# Substitutions in a nanobody modelled against sporulation protein YqfC

The starting design was a nanobody that lay across strands and neighbouring loops of its target, the sporulation protein YqfC from a Syntrophomonadaceae bacterium. All the complexes were modelled, and the binding outcomes are predictions from those models rather than measurements.

Target sequence: MKGRDPKDKVQQTLTRLLEMPPDLTLDLPKLTLIGNIQLIVENHRGLIEFGPNRTIINSSRWPIILNGRNLMVRSIRTDELTIEGVIDSITFGD

Starting nanobody: DVQLVESGGGLVQPGGSLRLSCAASESDFSKHWMAWYRQGPGEQRELVAVIYSDGSTAYADSVKGRFTISRDNAKNMVYLLMSNLRPEDTAVYYCNREDRDPWGQGTQVTVSS

Modelled complex:
Amino acid sequence: MKGRDPKDKVQQTLTRLLEMPPDLTLDLPKLTLIGNIQLIVENHRGLIEFGPNRTIINSSRWPIILNGRNLMVRSIRTDELTIEGVIDSITFGD
Amino acid sequence: DVQLVESGGGLVQPGGSLRLSCAASESDFSKHWMAWYRQGPGEQRELVAVIYSDGSTAYADSVKGRFTISRDNAKNMVYLLMSNLRPEDTAVYYCNREDRDPWGQGTQVTVSS
Repeated sequence: MKGRDPKDKVQQTLTRLLEMPPDLTLDLPKLTLIGNIQLIVENHRGLIEFGPNRTIINSSRWPIILNGRNLMVRSIRTDELTIEGVIDSITFGD
Repeated sequence: DVQLVESGGGLVQPGGSLRLSCAASESDFSKHWMAWYRQGPGEQRELVAVIYSDGSTAYADSVKGRFTISRDNAKNMVYLLMSNLRPEDTAVYYCNREDRDPWGQGTQVTVSS
């Protein structure tokens, strides 16, 4: 009967996350949307696809799928990627 | 800092091909992602193709299927093979390491209609 071990591991994990920035610990992408015209993605894993109507950004969890108009990659850096244009939708894949 | 020298541009007819080269003067070249950008007259510089350290690639929709980015880590070289060129591909082409300074002088590609 080991029913407490999963809760203990979850509590230990949460304690460690509080000691480190969450996006570094969980390896989650951080999305900052400015209106419908600019998206900044931190902790990304690069581009999969990019074009004026569709841009797909990789991450450690799932692809981030943008659909829109006049989309362009404004900048791409190791830990920060900026997309500009008219963003119609943001979808998270599998 | 790294030095980047682009070459291989020129004047070509529509439907033609060119191979661009980028020489990078840097140790640890293989650990960095590299990209080609282009800038037409009066336009903003735009990303064309990316090659990551693991060899995976991404392309702008406007060039997908016509352009191929590749790298030779032993020679610190990045290439852009351009085929089926169109007048709208006319631009100064730049390679760059991780979207950072410095930038090279670029190489002019002109596709005359």

Numbering runs sequentially along each chain, with no antibody scheme. Target F50 was met by binder L47, A58 and A60, while binder D61 made a backbone-to-backbone hydrogen bond with it, close to the like-charged target E49. Binder Y52 reached the target loop at G46 and L47. Along a second stretch, binder W33 rested against target I76 and R77, and binder E98 and D99 hydrogen-bonded to target T78 and the I76 backbone, respectively.

Each mutant was compared with the template, meaning the best design up to that point.

## D to N at position 54 and D to H at position 99

Binder D54, in CDR2, had no steady partner, whereas D99, in CDR3, touched target I76 and bonded to its backbone. Replacing both was predicted to diminish binding greatly. The mutant could not be placed reliably, so neither substitution could be singled out, and the starting design remained the template.

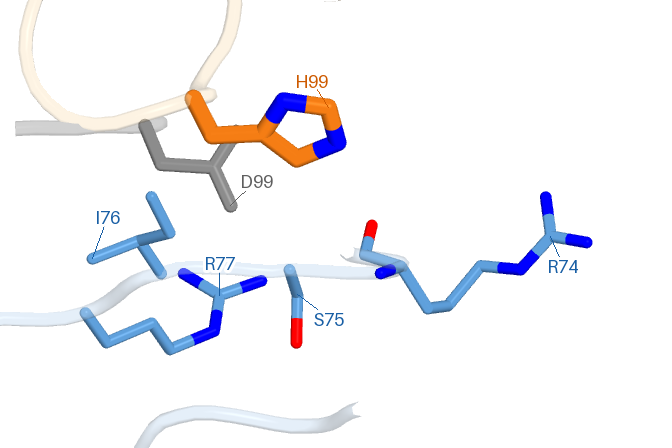
D to H at binder position 99, with the old side chain gray, the new one orange and target R74 through R77 blue. Only one of the repeated predictions is pictured each time, with dashes for its possible hydrogen bonds; the text goes by what most predictions agree on, which may be fewer bonds.

## W to L at position 33

In CDR1, the large indole of W33 had leaned on target I76 and R77. Leucine was predicted to boost binding, and this mutant became the template.

L33 kept both partners, and binder L47 now reached target I76 too. Binder D99 lost its hold on I76 and lay against target S75, binder A58 left target I48, and binder R100 came near the like-charged target R77. Perhaps the smaller aliphatic side chain let the nonpolar surfaces around I76 settle together more closely.

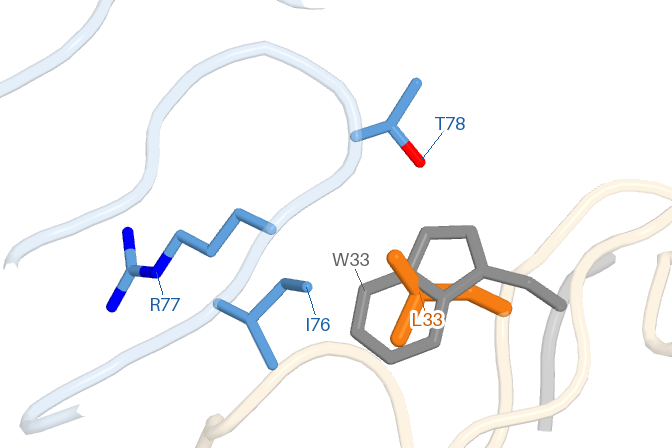
W to L at binder position 33, beside target I76, R77 and T78.

## A to W at position 58

Binder A58, in CDR2, sat against target L47 and F50. Tryptophan there was predicted to be strongly deleterious. No dependable complex emerged, possibly because an indole could not fit where a methyl group had been.

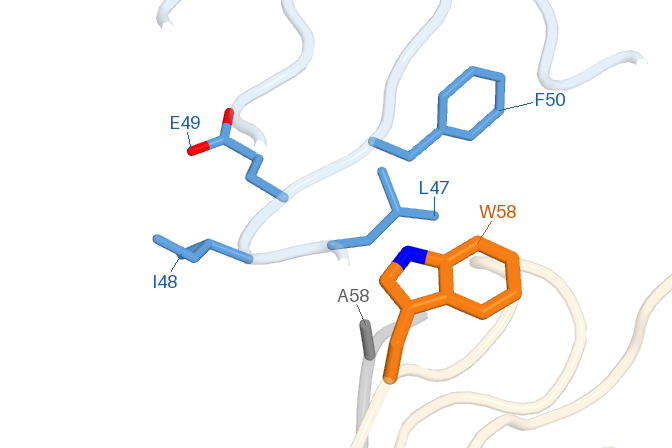
A to W at binder position 58, beside target L47 through F50.

## L to D at position 33

This substitution put a carboxylate where binder L33 had touched target I76 and R77. It was predicted to diminish binding. D33 made no lasting contact, although binder A58 regained target I48. One might have expected a salt bridge to R77, but the site seemed to prefer a nonpolar partner for I76 and the arginine's aliphatic stem.

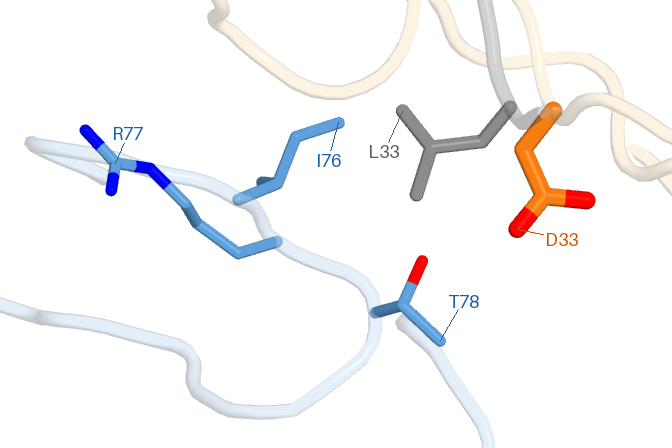
L to D at binder position 33, with target I76, R77 and T78.

## L to S at position 33

Small, polar serine replaced the same leucine opposite target I76 and R77. The substitution was predicted to be highly deleterious, and the nanobody found no well-defined position. Serine was probably too short and too hydrophilic to cover that surface.

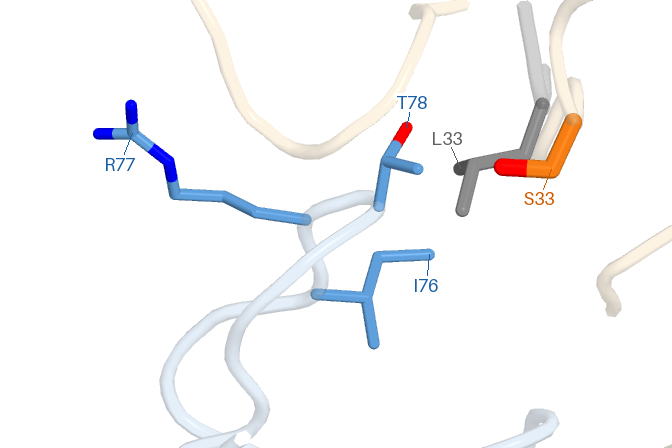
L to S at binder position 33, near target I76, R77 and T78.

## E to S at position 98 and D to L at position 99

In the template's CDR3, E98 lay along target R77 and T78 and hydrogen-bonded to both the side chain and backbone of T78, while D99 touched target S75. Together the substitutions were predicted to diminish binding sharply. The model gave no reliable arrangement. Losing the bonds to T78 was a plausible cause, though the leucine could also have contributed.

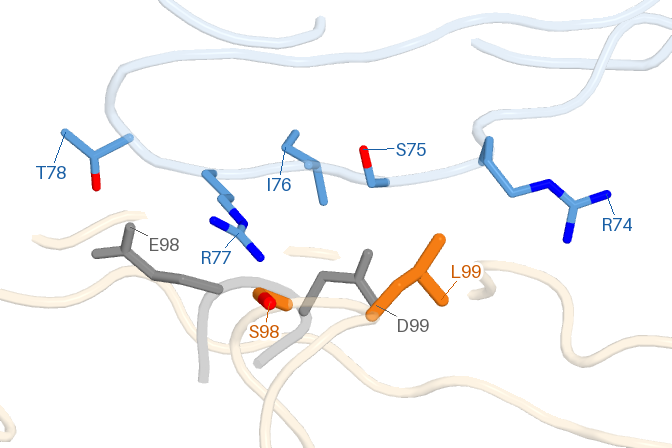
E to S at binder position 98 and D to L at 99, laid onto the template's pose beside target R74 through T78.

## L to Y at position 33

Tyrosine put an aromatic ring where binder L33 had met target I76 and R77. It was predicted to be deleterious. Y33 kept both contacts and added a hydrogen bond to the I76 backbone, and binder A58 touched target I48. However, binder L47 lost target I76 and binder D99 lost target S75. Like tryptophan, the ring may have held the framework away from I76, at a cost the new bond did not repay.

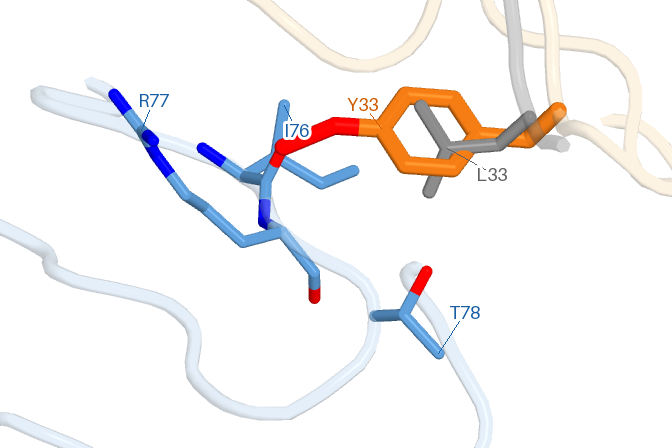
L to Y at binder position 33, alongside target I76, R77 and T78.

## E to S at position 98 and D to H at position 99

Serine again replaced the glutamate that held target R77 and T78, now with histidine replacing the aspartate beside target S75. This pair was predicted to be severely deleterious. With the mutant's placement uncertain, there were no contacts to explain it, although the serine shared with the earlier pair cast suspicion on position 98.

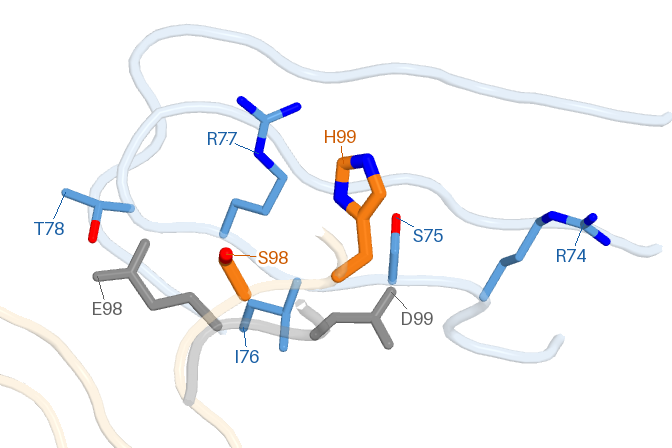
E to S at binder position 98 and D to H at 99, with target R74 through T78.

## A to V at position 58

Valine added branching at binder A58, the neighbour of target L47 and F50. The change was predicted to be neutral and was not kept. V58 held those contacts and added target I48, while binder V50 reached target I76. There was apparently room for modest growth, but little to gain from it.

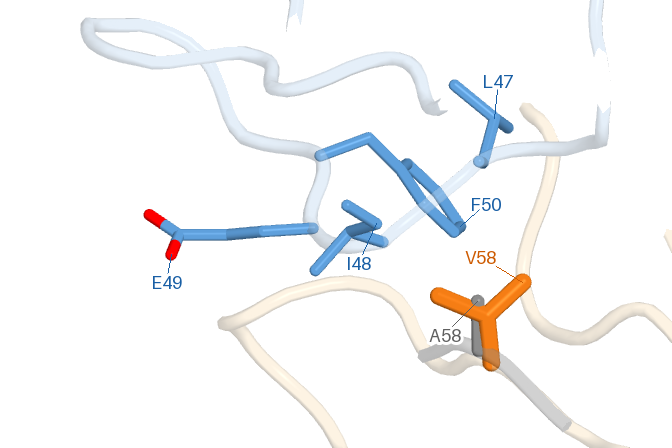
A to V at binder position 58, near target L47 through F50.

## Y to W at position 59

Binder Y59, in CDR2, only grazed target F50. Tryptophan was predicted to leave binding essentially unchanged, so the template stayed. W59 made the same glancing contact, suggesting that this side chain lay mostly outside the interface.

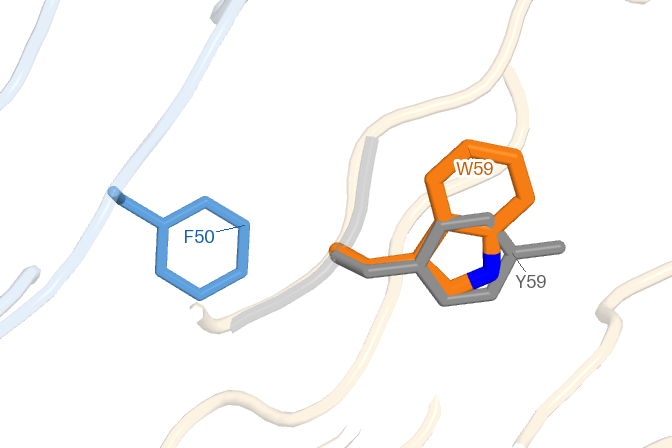
Y to W at binder position 59, with target F50.

## Y to V at position 52

In CDR2, Y52 covered target G46 and hydrogen-bonded to the backbone of target L47. Valine was predicted to diminish binding. It kept no consistent contact, probably because it lacked the reach and flat face that let a ring lie over a glycine.

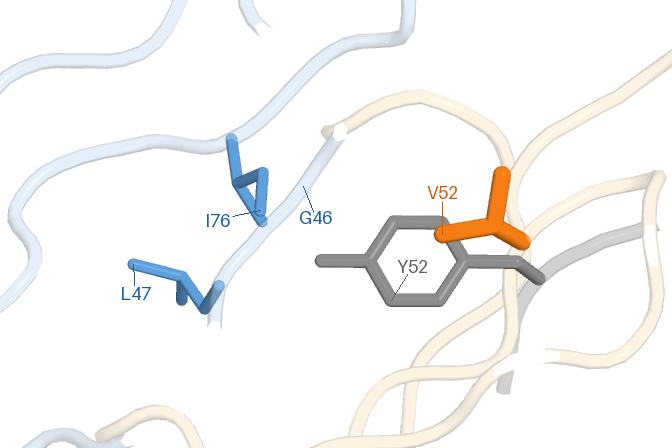
Y to V at binder position 52, beside target G46, L47 and I76.

## A to F at position 58 and E to I at position 98

Hydrophobic side chains replaced both binder A58, next to target L47 and F50, and binder E98, next to target R77 and T78. The combination was predicted to diminish binding severely and yielded no trustworthy complex. Crowding at 58 and lost hydrogen bonds at 98 were both plausible, but their effects could not be separated.

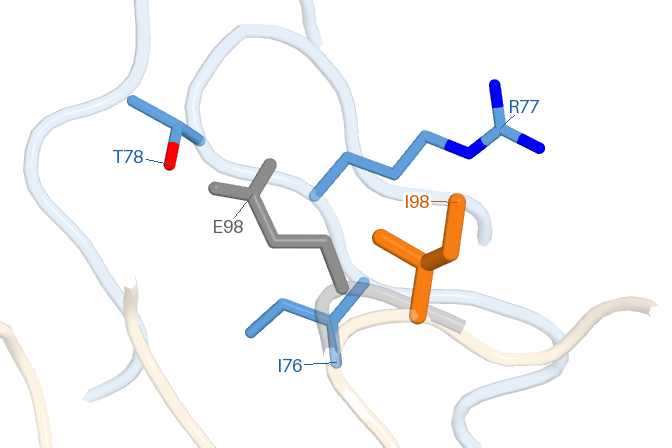
E to I at binder position 98, laid onto the template's pose near target I76, R77 and T78.

## E to R at position 98 and R to K at position 100

This mutant reversed the charge of binder E98, the partner of target R77 and T78, and conserved that of binder R100, which sat near R77. It was predicted to be strongly deleterious. No clear binding mode was found. Another positive charge facing R77 could have been repulsive, though the lysine was never tested alone.

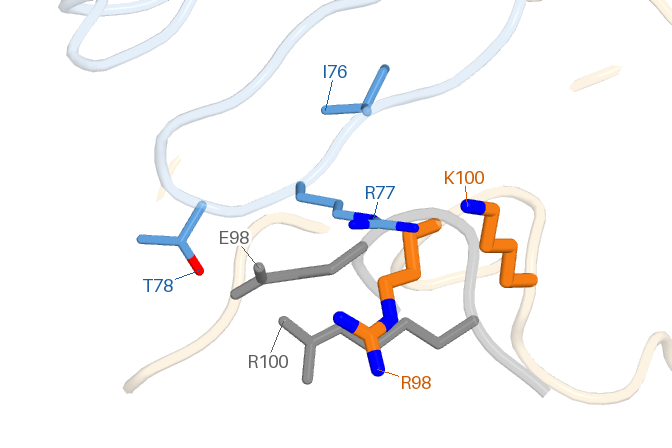
E to R at binder position 98 and R to K at 100, with target I76, R77 and T78.

## D to K at position 99

Here the charge was reversed at binder D99, which had touched target S75. Lysine was predicted to be deleterious. K99 lay against target R77 instead, and new framework contacts appeared: binder Y37 bonded to the target I76 backbone, binder R45 bonded through its backbone to target R74, and binder E46 met target M72. These gains did not explain the outcome, although putting lysine beside arginine may have been costly.

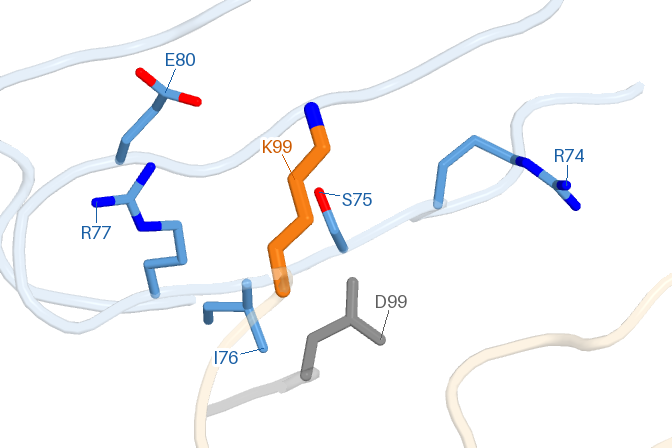
D to K at binder position 99, beside target R74 through R77 and E80.

## E to T at position 98

Binder E98, with its contact to target R77 and hydrogen bonds to target T78, was now changed alone. Threonine was predicted to diminish binding greatly. T98 still touched R77 but lost T78 entirely, while binder A58 picked up target I48. This isolated the importance of position 98, and suggested that glutamate's length and carboxylate were needed to engage T78.

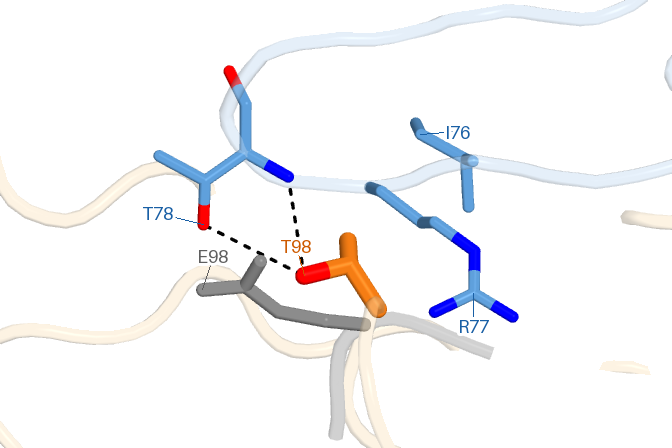
E to T at binder position 98, near target I76, R77 and T78.

## Y to F at position 52 and D to H at position 99

Binder Y52 had covered target G46 and bonded to the target L47 backbone, and binder D99 had touched target S75. The two substitutions together were predicted to be beneficial, and both were carried forward.

F52 gave up the hydrogen bond but kept G46 and reached target I76, as did binder V50. H99 stayed against S75, bonded to the backbone of target R74 and used its own backbone to bond to target R77. Better burial of I76, the new bonds or both could have accounted for the gain. Histidine at 99 had also appeared in two poorly faring mutants, so either its companion substitutions were responsible there or its effect depended on context.

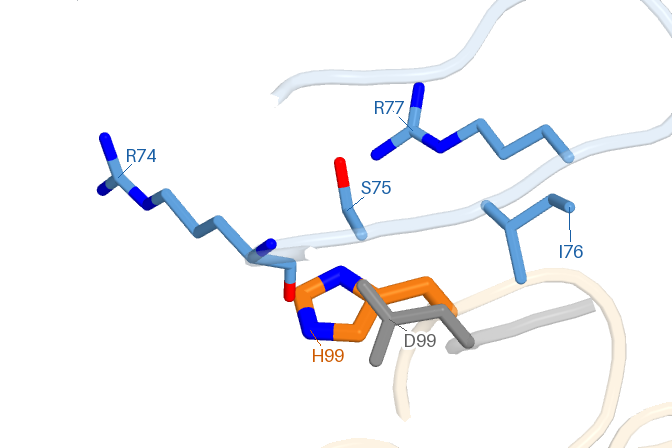
D to H at binder position 99, with target R74 through R77.

## The final design

The best design combined W to L at position 33, Y to F at position 52 and D to H at position 99. Together they were predicted to boost binding greatly over the start, with moderate confidence in the modelled interface.

Final nanobody: DVQLVESGGGLVQPGGSLRLSCAASESDFSKHLMAWYRQGPGEQRELVAVIFSDGSTAYADSVKGRFTISRDNAKNMVYLLMSNLRPEDTAVYYCNREHRDPWGQGTQVTVSS

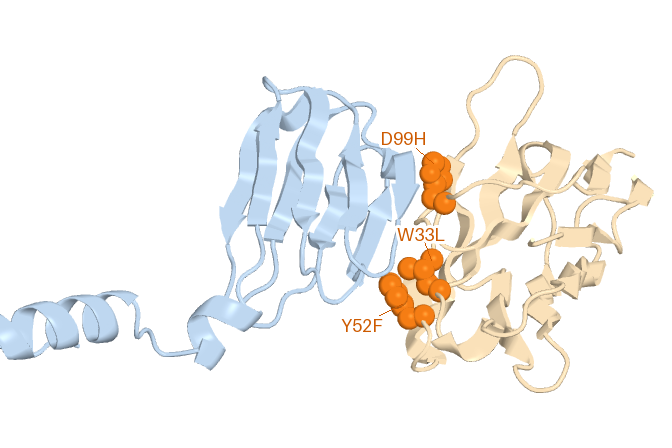
The whole final complex, with the target pale blue, the binder pale orange and side chains that differ from the start as orange spheres.

## What this target wants from a binder

The predictions favored a nonpolar enclosure for target I76, built from binder L33, L47, V50 and F52. Leucine suited position 33 better than aromatic, acidic or small polar residues. Position 52 appeared to need a ring, whose hydroxyl was dispensable at least alongside H99. Near target L47 and F50, position 58 accepted alanine or valine. Binder A60 and D61 contacted F50 but were never varied.

In CDR3, the predictions favored glutamate at 98, bonded to target T78, and every mutant lacking it fared far worse. Histidine at 99 was favored in combination with F52. The changes to avoid, on these models, were replacing E98, putting lysine at 99, adding a bulky ring at 58 and removing hydrophobic surface from 33 or 52.